Student: The surface this antibody Fv covers on its target, a transposase, takes in a helix, the loop after it and nearby strands, with charged side chains beside hydrophobic ones.

The target sequence is: MLRFANDLRVYLYREPVDFRCGINTLAVLVEESMRLDPLAGAVYAFRNRKCDRIKLLLYERTGFWLLLRRLEEDRFVWPRRDEDVIELTTQQLHWLLDGIDIDALRRHPARHYEHAG

The starting antibody is: VH: EVQLVQSGAEVKKPGASVKVSCKASGYTFTRHMMHWVRQAPGQGLEWIGGIRAALDYTKYRQKFQGRVTMTADTSTSTVYMELSSLRSEDTAVYYCAREGLGPDGRYRDYYFDVWGQGTLVTVSS VL: DVQVTQSPSSLSASVGDRVTITCRSSQSLQYLKGINLLSWYLHKPGKAPQLLIYEASNRASGVPDRFSGSGSGTDFTLTISSLQPEDFATYYCMQGQFMPLTFGQGTKVEIK

Co-folded model of the target and the binder:
Amino acid sequence: MLRFANDLRVYLYREPVDFRCGINTLAVLVEESMRLDPLAGAVYAFRNRKCDRIKLLLYERTGFWLLLRRLEEDRFVWPRRDEDVIELTTQQLHWLLDGIDIDALRRHPARHYEHAG
Amino acid sequence: EVQLVQSGAEVKKPGASVKVSCKASGYTFTRHMMHWVRQAPGQGLEWIGGIRAALDYTKYRQKFQGRVTMTADTSTSTVYMELSSLRSEDTAVYYCAREGLGPDGRYRDYYFDVWGQGTLVTVSS
Amino acid sequence: DVQVTQSPSSLSASVGDRVTITCRSSQSLQYLKGINLLSWYLHKPGKAPQLLIYEASNRASGVPDRFSGSGSGTDFTLTISSLQPEDFATYYCMQGQFMPLTFGQGTKVEIK
Repeated sequence: MLRFANDLRVYLYREPVDFRCGINTLAVLVEESMRLDPLAGAVYAFRNRKCDRIKLLLYERTGFWLLLRRLEEDRFVWPRRDEDVIELTTQQLHWLLDGIDIDALRRHPARHYEHAG
Repeated sequence: EVQLVQSGAEVKKPGASVKVSCKASGYTFTRHMMHWVRQAPGQGLEWIGGIRAALDYTKYRQKFQGRVTMTADTSTSTVYMELSSLRSEDTAVYYCAREGLGPDGRYRDYYFDVWGQGTLVTVSS
Repeated sequence: DVQVTQSPSSLSASVGDRVTITCRSSQSLQYLKGINLLSWYLHKPGKAPQLLIYEASNRASGVPDRFSGSGSGTDFTLTISSLQPEDFATYYCMQGQFMPLTFGQGTKVEIK
């Protein structure tokens, strides 16, 4: 089972991306569209149009990891939020990877606070 | 000690090209984006563009698109800026500038924490 | 392009004076809650520019306490609490929220 450290920063891109994109194209997307640092050691999550595949981009020490997960029967339930970039906790990333609807699990807090990574 | 050391002054004729170098030391070269900024005589500072050597990624101000090329050599920790089809208004001091890192990697924080000494490029007929 | 306008364009002051320079952006420079992407630089003839302030209010390493930055959104201020002889220079603000990156036109601080 793939697990990430509890203090890892996770950023999810709301819009689908073309999954023919490799590491460099996704890193440029982090730079330009997400306005984040692709080299900071955070995890950047992307989906295809069908939402049956997720890519996780991570820079660790001297290189990039690109992890692809494909669901054979189900689809990922992508968060339904207005911002282009969505910060997740490590717990929320694990729920997303298991195909769980993260938005259905949360009671809407009045203050709209972020969960710390 | 973090240092950016640029190549020496250049005198060029209109229509020529110039290639200015910027050698970095004292930090992890590929971690920071490098930018180029110029100042023409009697004018303010003008951003030209930047390069992220780790990604071979460049971004140029629109007015320079098609005339500027930025490259990096990670083995020598050196960034180059080449400006072609030079005009008299390109006479300026050209600076390389290192983009600083924010307190974490959450967002792109454009500011320039270390600057090269500048390279005077003079374009005259 | 986002315009960044400094005021005044120049000023004369004496050593020991309190100096205030403003920078106004045509669009908000707030990126996240509490984060404003504006930086301040000091520039002397024949020398490289020097970073003074980033994120509107954070002093860069090695910058004396007399320099402070404040402001949010579209209006920003650099304050020099007690001007020193080495502070006579041209000061620039730069916005980092929008591409292309743009500098203010500069404020020349001259000896009175």

How should I read the comparisons?

Tutor: Every structure and outcome here is a computer prediction, with nothing measured in a laboratory. Each variant is compared with the reference, the best design so far. Antibody residues are marked heavy or light and numbered sequentially along each chain.

Student: Heavy Arg106 lies against target Arg9, a like charge, and heavy Tyr110 grazes target Arg35. What do heavy R106Y and Y110R do together?

Tutor: The pair is predicted to be advantageous and becomes the reference. Heavy Tyr106 rests against target Arg9, Ala40 and Ala42, with a backbone hydrogen bond to Asp37. Heavy Arg52 gains a salt bridge to target Asp37, while light Gly96 loses its hydrogen bond to target Arg35. Relieving repulsion may help, but heavy Arg110 introduces a like charge near target Arg35, and neither substitution is isolated.

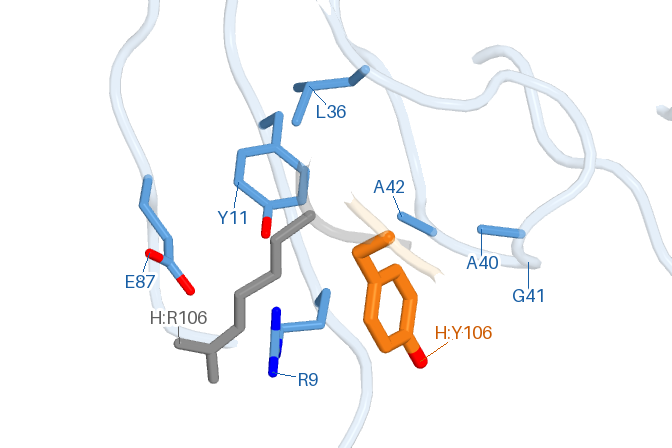
Heavy R106Y is shown near target Arg9, Ala40 and Ala42, with the old side chain gray, the new one orange and the target blue. Each close-up shows one of several predicted models, with close polar atoms joined by dashes; the text counts only contacts that most of the models share.

Student: Light Tyr31 leans on target Arg35 and hydrogen-bonds to its backbone. What about light Y31L?

Tutor: It is predicted to be neutral, so the reference stays. Leucine keeps the packing without the hydrogen bond, suggesting that this bond contributes little.

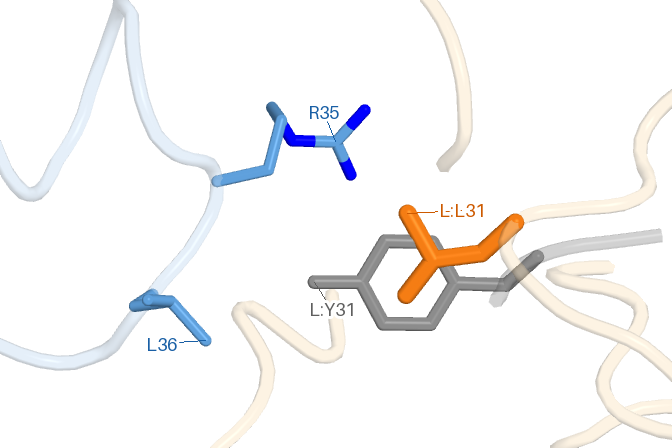
Light Y31L is shown with target Arg35 and Leu36.

Student: Heavy Arg52 forms salt bridges with target Glu31 and Asp37, and heavy Tyr107 touches target Leu36. How does heavy R52P with Y107W fare?

Tutor: This variant is predicted to be severely damaging. The antibody cannot be placed reliably, so its contacts are unknown. Proline removes a charge and may distort the loop, though tryptophan's bulk could also be responsible.

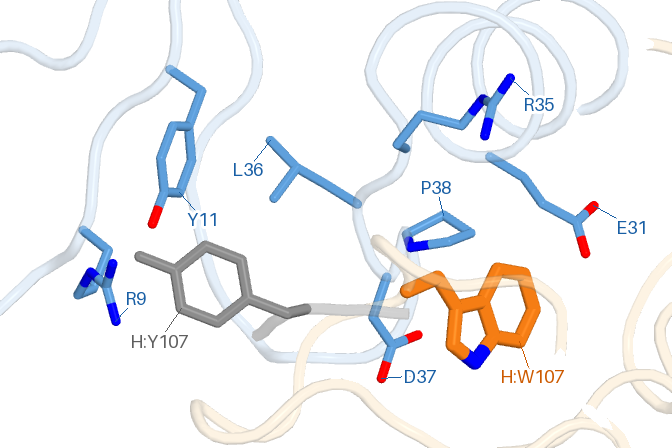
Heavy Y107W is shown near target Arg35, Leu36 and Asp37.

Student: Heavy Tyr57 covers target Val28, Glu31 and Glu32, hydrogen-bonding to Glu32. Suppose heavy Y57D is combined with heavy Y107E, at the contact with target Leu36?

Tutor: Together they are predicted to be strongly deleterious, and no dependable arrangement emerges. Replacing aromatic rings with acids probably sacrifices packing and repels the target's acidic residues.

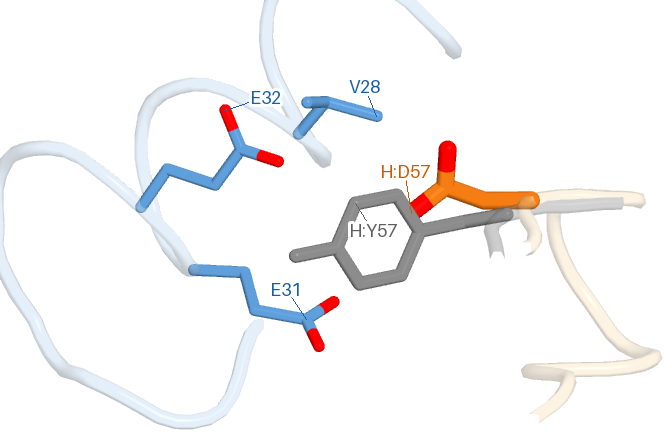
Heavy Y57D is shown with target Val28, Glu31 and Glu32.

Student: And heavy Y106E with Y107E? The first tyrosine meets target Arg9, Asp37, Ala40 and Ala42, and the second meets Leu36.

Tutor: That combination is predicted to be highly damaging, leaving the complex uncertain. Although target Arg9 is nearby, glutamates may be poor partners for the leucine, alanines and aspartate around it. Their individual effects cannot be separated.

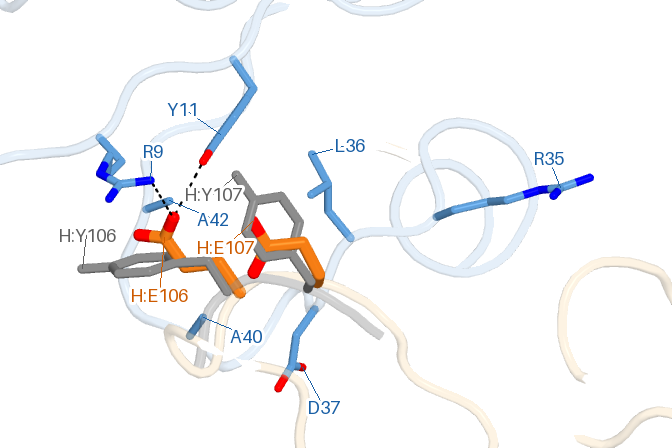
Heavy Y106E and Y107E are shown near target Arg9, Leu36 and Asp37.

Student: Heavy Asp104 makes a salt bridge with target Arg9. What follows from heavy D104L?

Tutor: The substitution is predicted to be deleterious. Leucine finds no lasting contact with the target, so the lost charge pair is the likely cost.

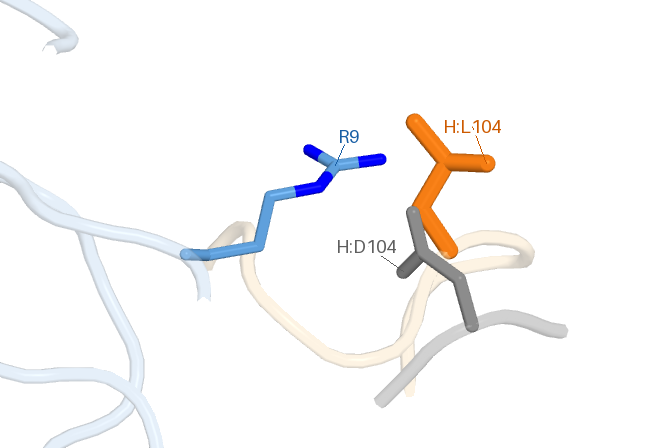
Heavy D104L is shown with target Arg9.

Student: Heavy Arg31 pairs with target Asp37 and touches Leu39, while heavy Arg52 pairs with target Glu31 and Asp37. What about heavy R31G plus R52L?

Tutor: These are predicted to be very damaging, with no trustworthy placement of the antibody. Both variants lacking heavy Arg52 fare badly, which suggests the target's acids need positive partners, but each carries a second substitution.

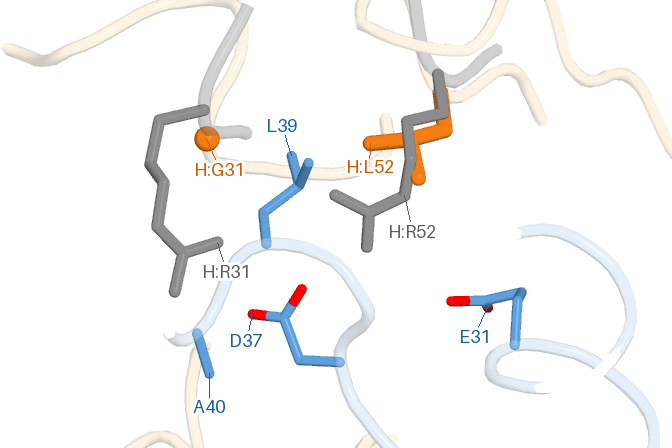
Heavy R52L and R31G are shown near target Glu31, Asp37 and Leu39.

Student: Heavy Leu55 sits against target Ala27, Glu31 and Phe64. What does heavy L55F do?

Tutor: It is predicted to be beneficial and is carried forward in the reference. Phenylalanine keeps those contacts and reaches target Asn24, Val28, Pro38 and Leu39, while heavy Arg108 gains packing against target Asp37. The larger ring probably fills a mostly hydrophobic patch between helix and loop more completely.

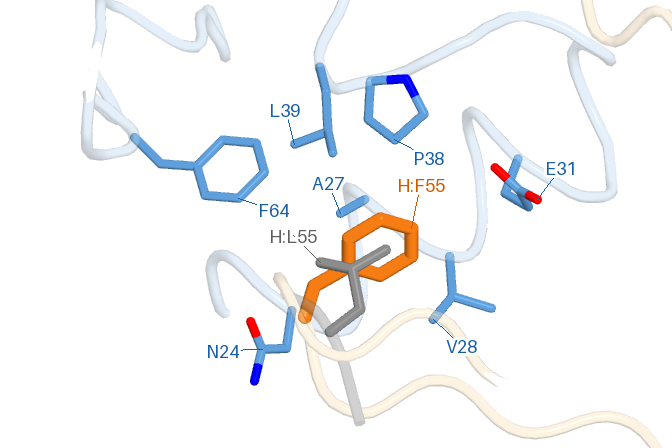
Heavy L55F is shown among target Ala27, Val28, Pro38, Leu39 and Phe64.

Student: Heavy Gly105 only brushes target Asp37 and Ala40. How about heavy G105P?

Tutor: Proline is predicted to be advantageous, and this variant becomes the reference. It brushes the same residues, and heavy Arg108 loses packing against target Glu31 and Arg35, so contacts do not explain the gain. A stiffer loop is one possibility.

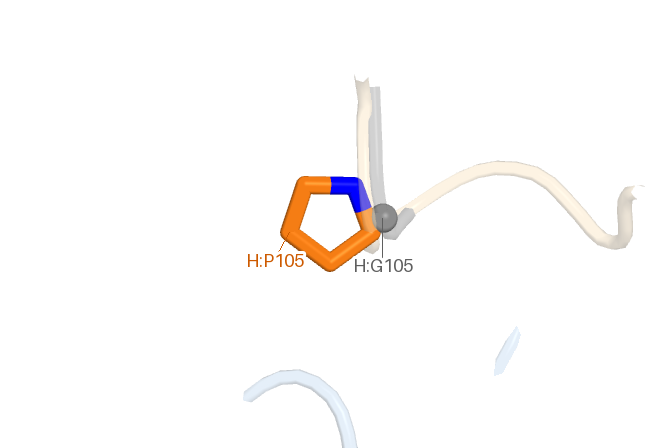
Heavy G105P is shown with no target residue close enough to draw.

Student: Light Gln97 hydrogen-bonds to target Arg35 through both backbone and side chain. What happens with light Q97W?

Tutor: The change is predicted to be damaging. The backbone bond survives, and both the tryptophan and heavy Arg108 gain packing against target Arg35. Apparently that does not make up for glutamine's polar side chain.

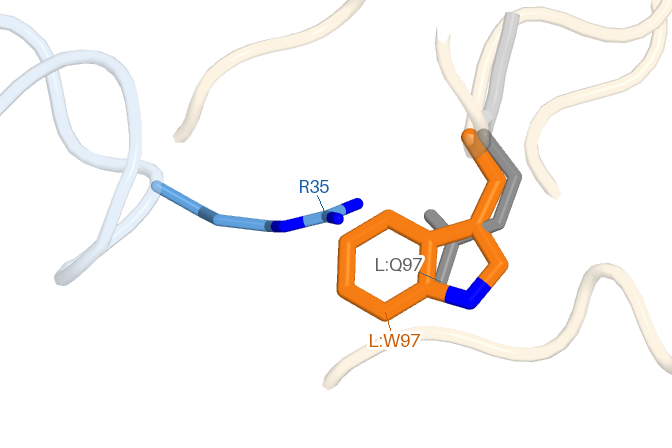
Light Q97W is shown with target Arg35.

Student: Light Leu37 makes only glancing contact with target Arg35. And light L37D?

Tutor: Aspartate there is predicted to be deleterious. Yet it forms a salt bridge with target Arg35, heavy Arg108 gains backbone hydrogen bonds to that residue, and heavy Arg52 gains packing against target Glu31. These contacts leave the result unexplained; stripping water from the new charge might cost more than they return.

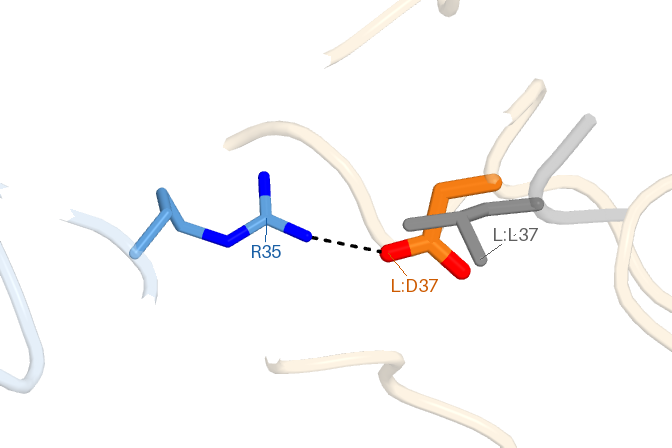
Light L37D is shown with target Arg35.

Student: Light Met99 has no consistent target contact. What does light M99Y bring?

Tutor: It is predicted to be tolerated, leaving the reference unchanged. Tyrosine just reaches target Glu31, probably too lightly to matter.

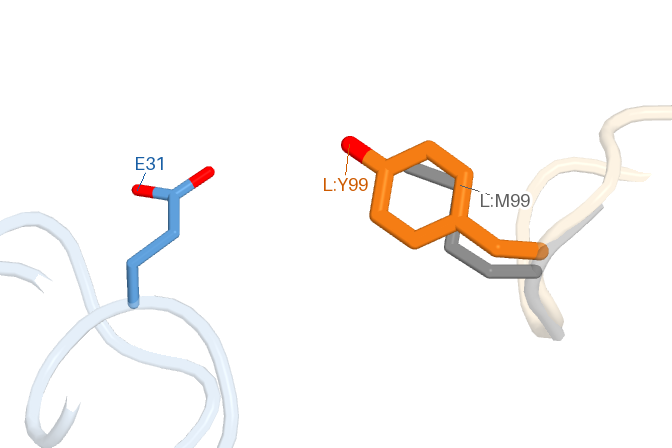
Light M99Y is shown with target Glu31.

Student: Returning to light Tyr31, with its packing and hydrogen bond at target Arg35, what about light Y31W?

Tutor: This one is predicted to be damaging. Tryptophan keeps the packing but loses the bond, and heavy Asp56 loses its hydrogen bond to target Asn24. Since leucine is tolerated without tyrosine's bond, the larger ring is the likelier problem, perhaps shifting the antibody.

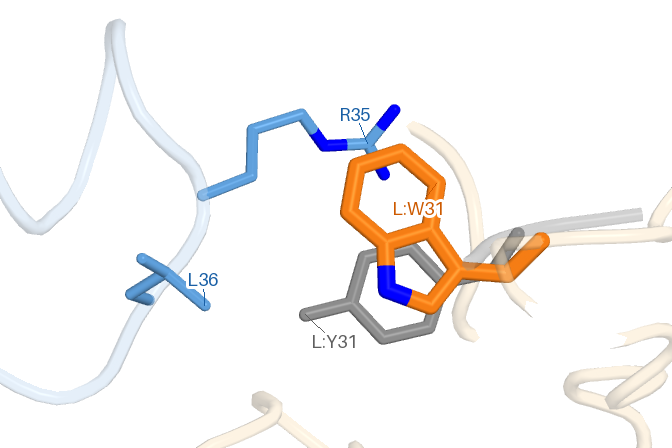
Light Y31W is shown with target Arg35 and Leu36.

Student: Heavy Phe55 spans the target's helix, Pro38, Leu39 and Phe64. What if heavy F55L restores leucine now?

Tutor: The reversal is predicted to be deleterious. Leucine reaches only target Ala27 and Phe64, and the bond from heavy Asp56 to target Asn24 disappears, although light Lys33 gains a salt bridge to target Glu87. This again suggests that the ring's broad coverage matters.

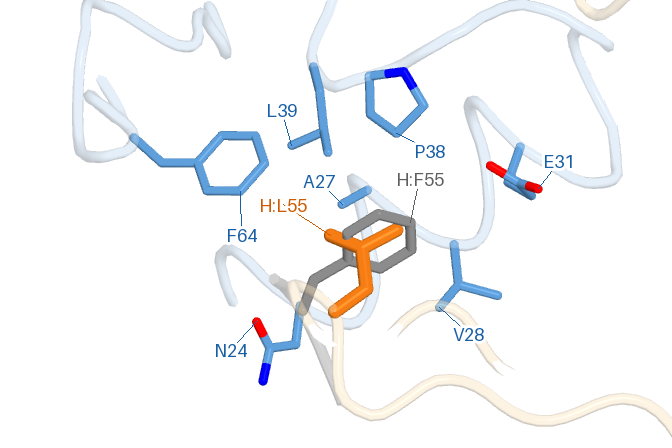
Heavy F55L is shown among target Asn24, Ala27, Pro38, Leu39 and Phe64.

Student: Heavy Pro105 skims target Asp37 and Ala40. How does heavy P105K compare?

Tutor: Lysine is predicted to be neutral, so the reference keeps proline. It adds a hydrogen bond to the backbone of target Ala40. Both residues restrict the backbone more than glycine does, which may be what counts.

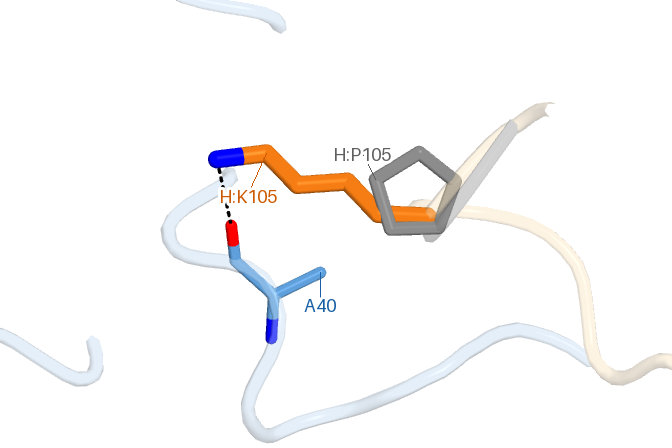
Heavy P105K is shown with target Ala40.

Student: Heavy Phe55 fills the patch around target Ala27 and Phe64, and heavy Tyr57 lies over target Val28, Glu31 and Glu32. What about heavy F55Y with Y57R?

Tutor: The pair is predicted to be tolerated, and the reference stands. Heavy Tyr55 keeps most of the packing and hydrogen-bonds to target Glu31, while heavy Arg57 keeps its position's packing and forms salt bridges with target Glu31 and Glu32. However, heavy Arg52 and Lys59 lose their respective bridges to those acids, and heavy Arg108 trades packing at target Leu36 for Glu31. Gains and losses plausibly cancel.

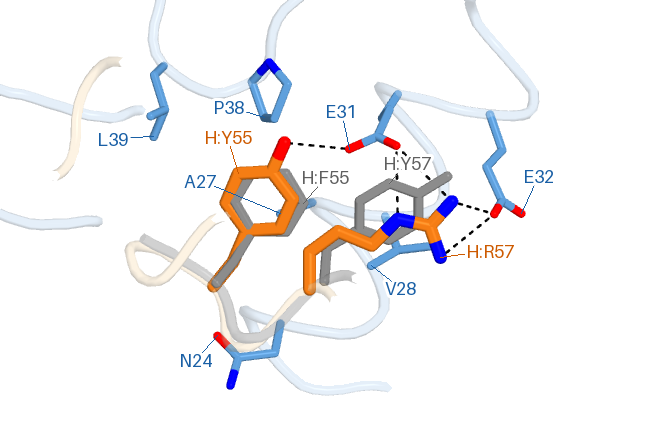
Heavy F55Y and Y57R are shown near target Val28, Glu31 and Glu32.

Student: Which design is best overall?

Tutor: The one carrying heavy L55F, G105P, R106Y and Y110R, with the light chain unchanged. Together these are predicted to be strongly advantageous over the start, and the interface is modelled with confidence.

Its sequence is: VH: EVQLVQSGAEVKKPGASVKVSCKASGYTFTRHMMHWVRQAPGQGLEWIGGIRAAFDYTKYRQKFQGRVTMTADTSTSTVYMELSSLRSEDTAVYYCAREGLGPDPYYRDRYFDVWGQGTLVTVSS VL: DVQVTQSPSSLSASVGDRVTITCRSSQSLQYLKGINLLSWYLHKPGKAPQLLIYEASNRASGVPDRFSGSGSGTDFTLTISSLQPEDFATYYCMQGQFMPLTFGQGTKVEIK

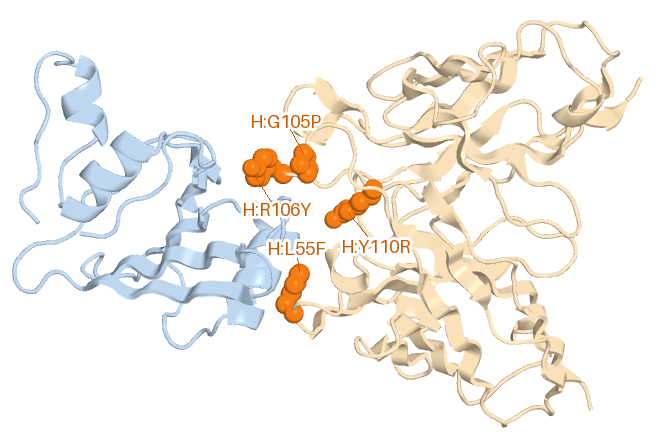
The whole final complex is shown with the target pale blue, the antibody pale orange and side chains that differ from the start as orange spheres.

Student: So what does this target want from a binder?

Tutor: The predictions favor aromatic packing surrounded by complementary charges, mostly from the heavy chain. They favor a ring at heavy position 55, over target Ala27, Pro38, Leu39 and Phe64. Heavy Tyr57 covers the helix, where arginine is tolerated alongside heavy Tyr55, and heavy Tyr106 and Tyr107 cover the target's loop. Heavy position 105 suits proline or lysine.

The favored design pairs heavy Arg31, Arg52, Lys59 and Arg108 with the target's acidic Glu31, Glu32 and Asp37, and heavy Asp104 with target Arg9. Beside target Arg35, it keeps polar light Gln97, and light position 31 accepts tyrosine or leucine.

The predictions disfavor tryptophan at light positions 31 and 97, aspartate at light position 37 despite its salt bridge, and leucine at heavy position 104. Judging from paired substitutions only, they also argue against removing heavy Arg31 and Arg52 or replacing the heavy chain's interface tyrosines with acids.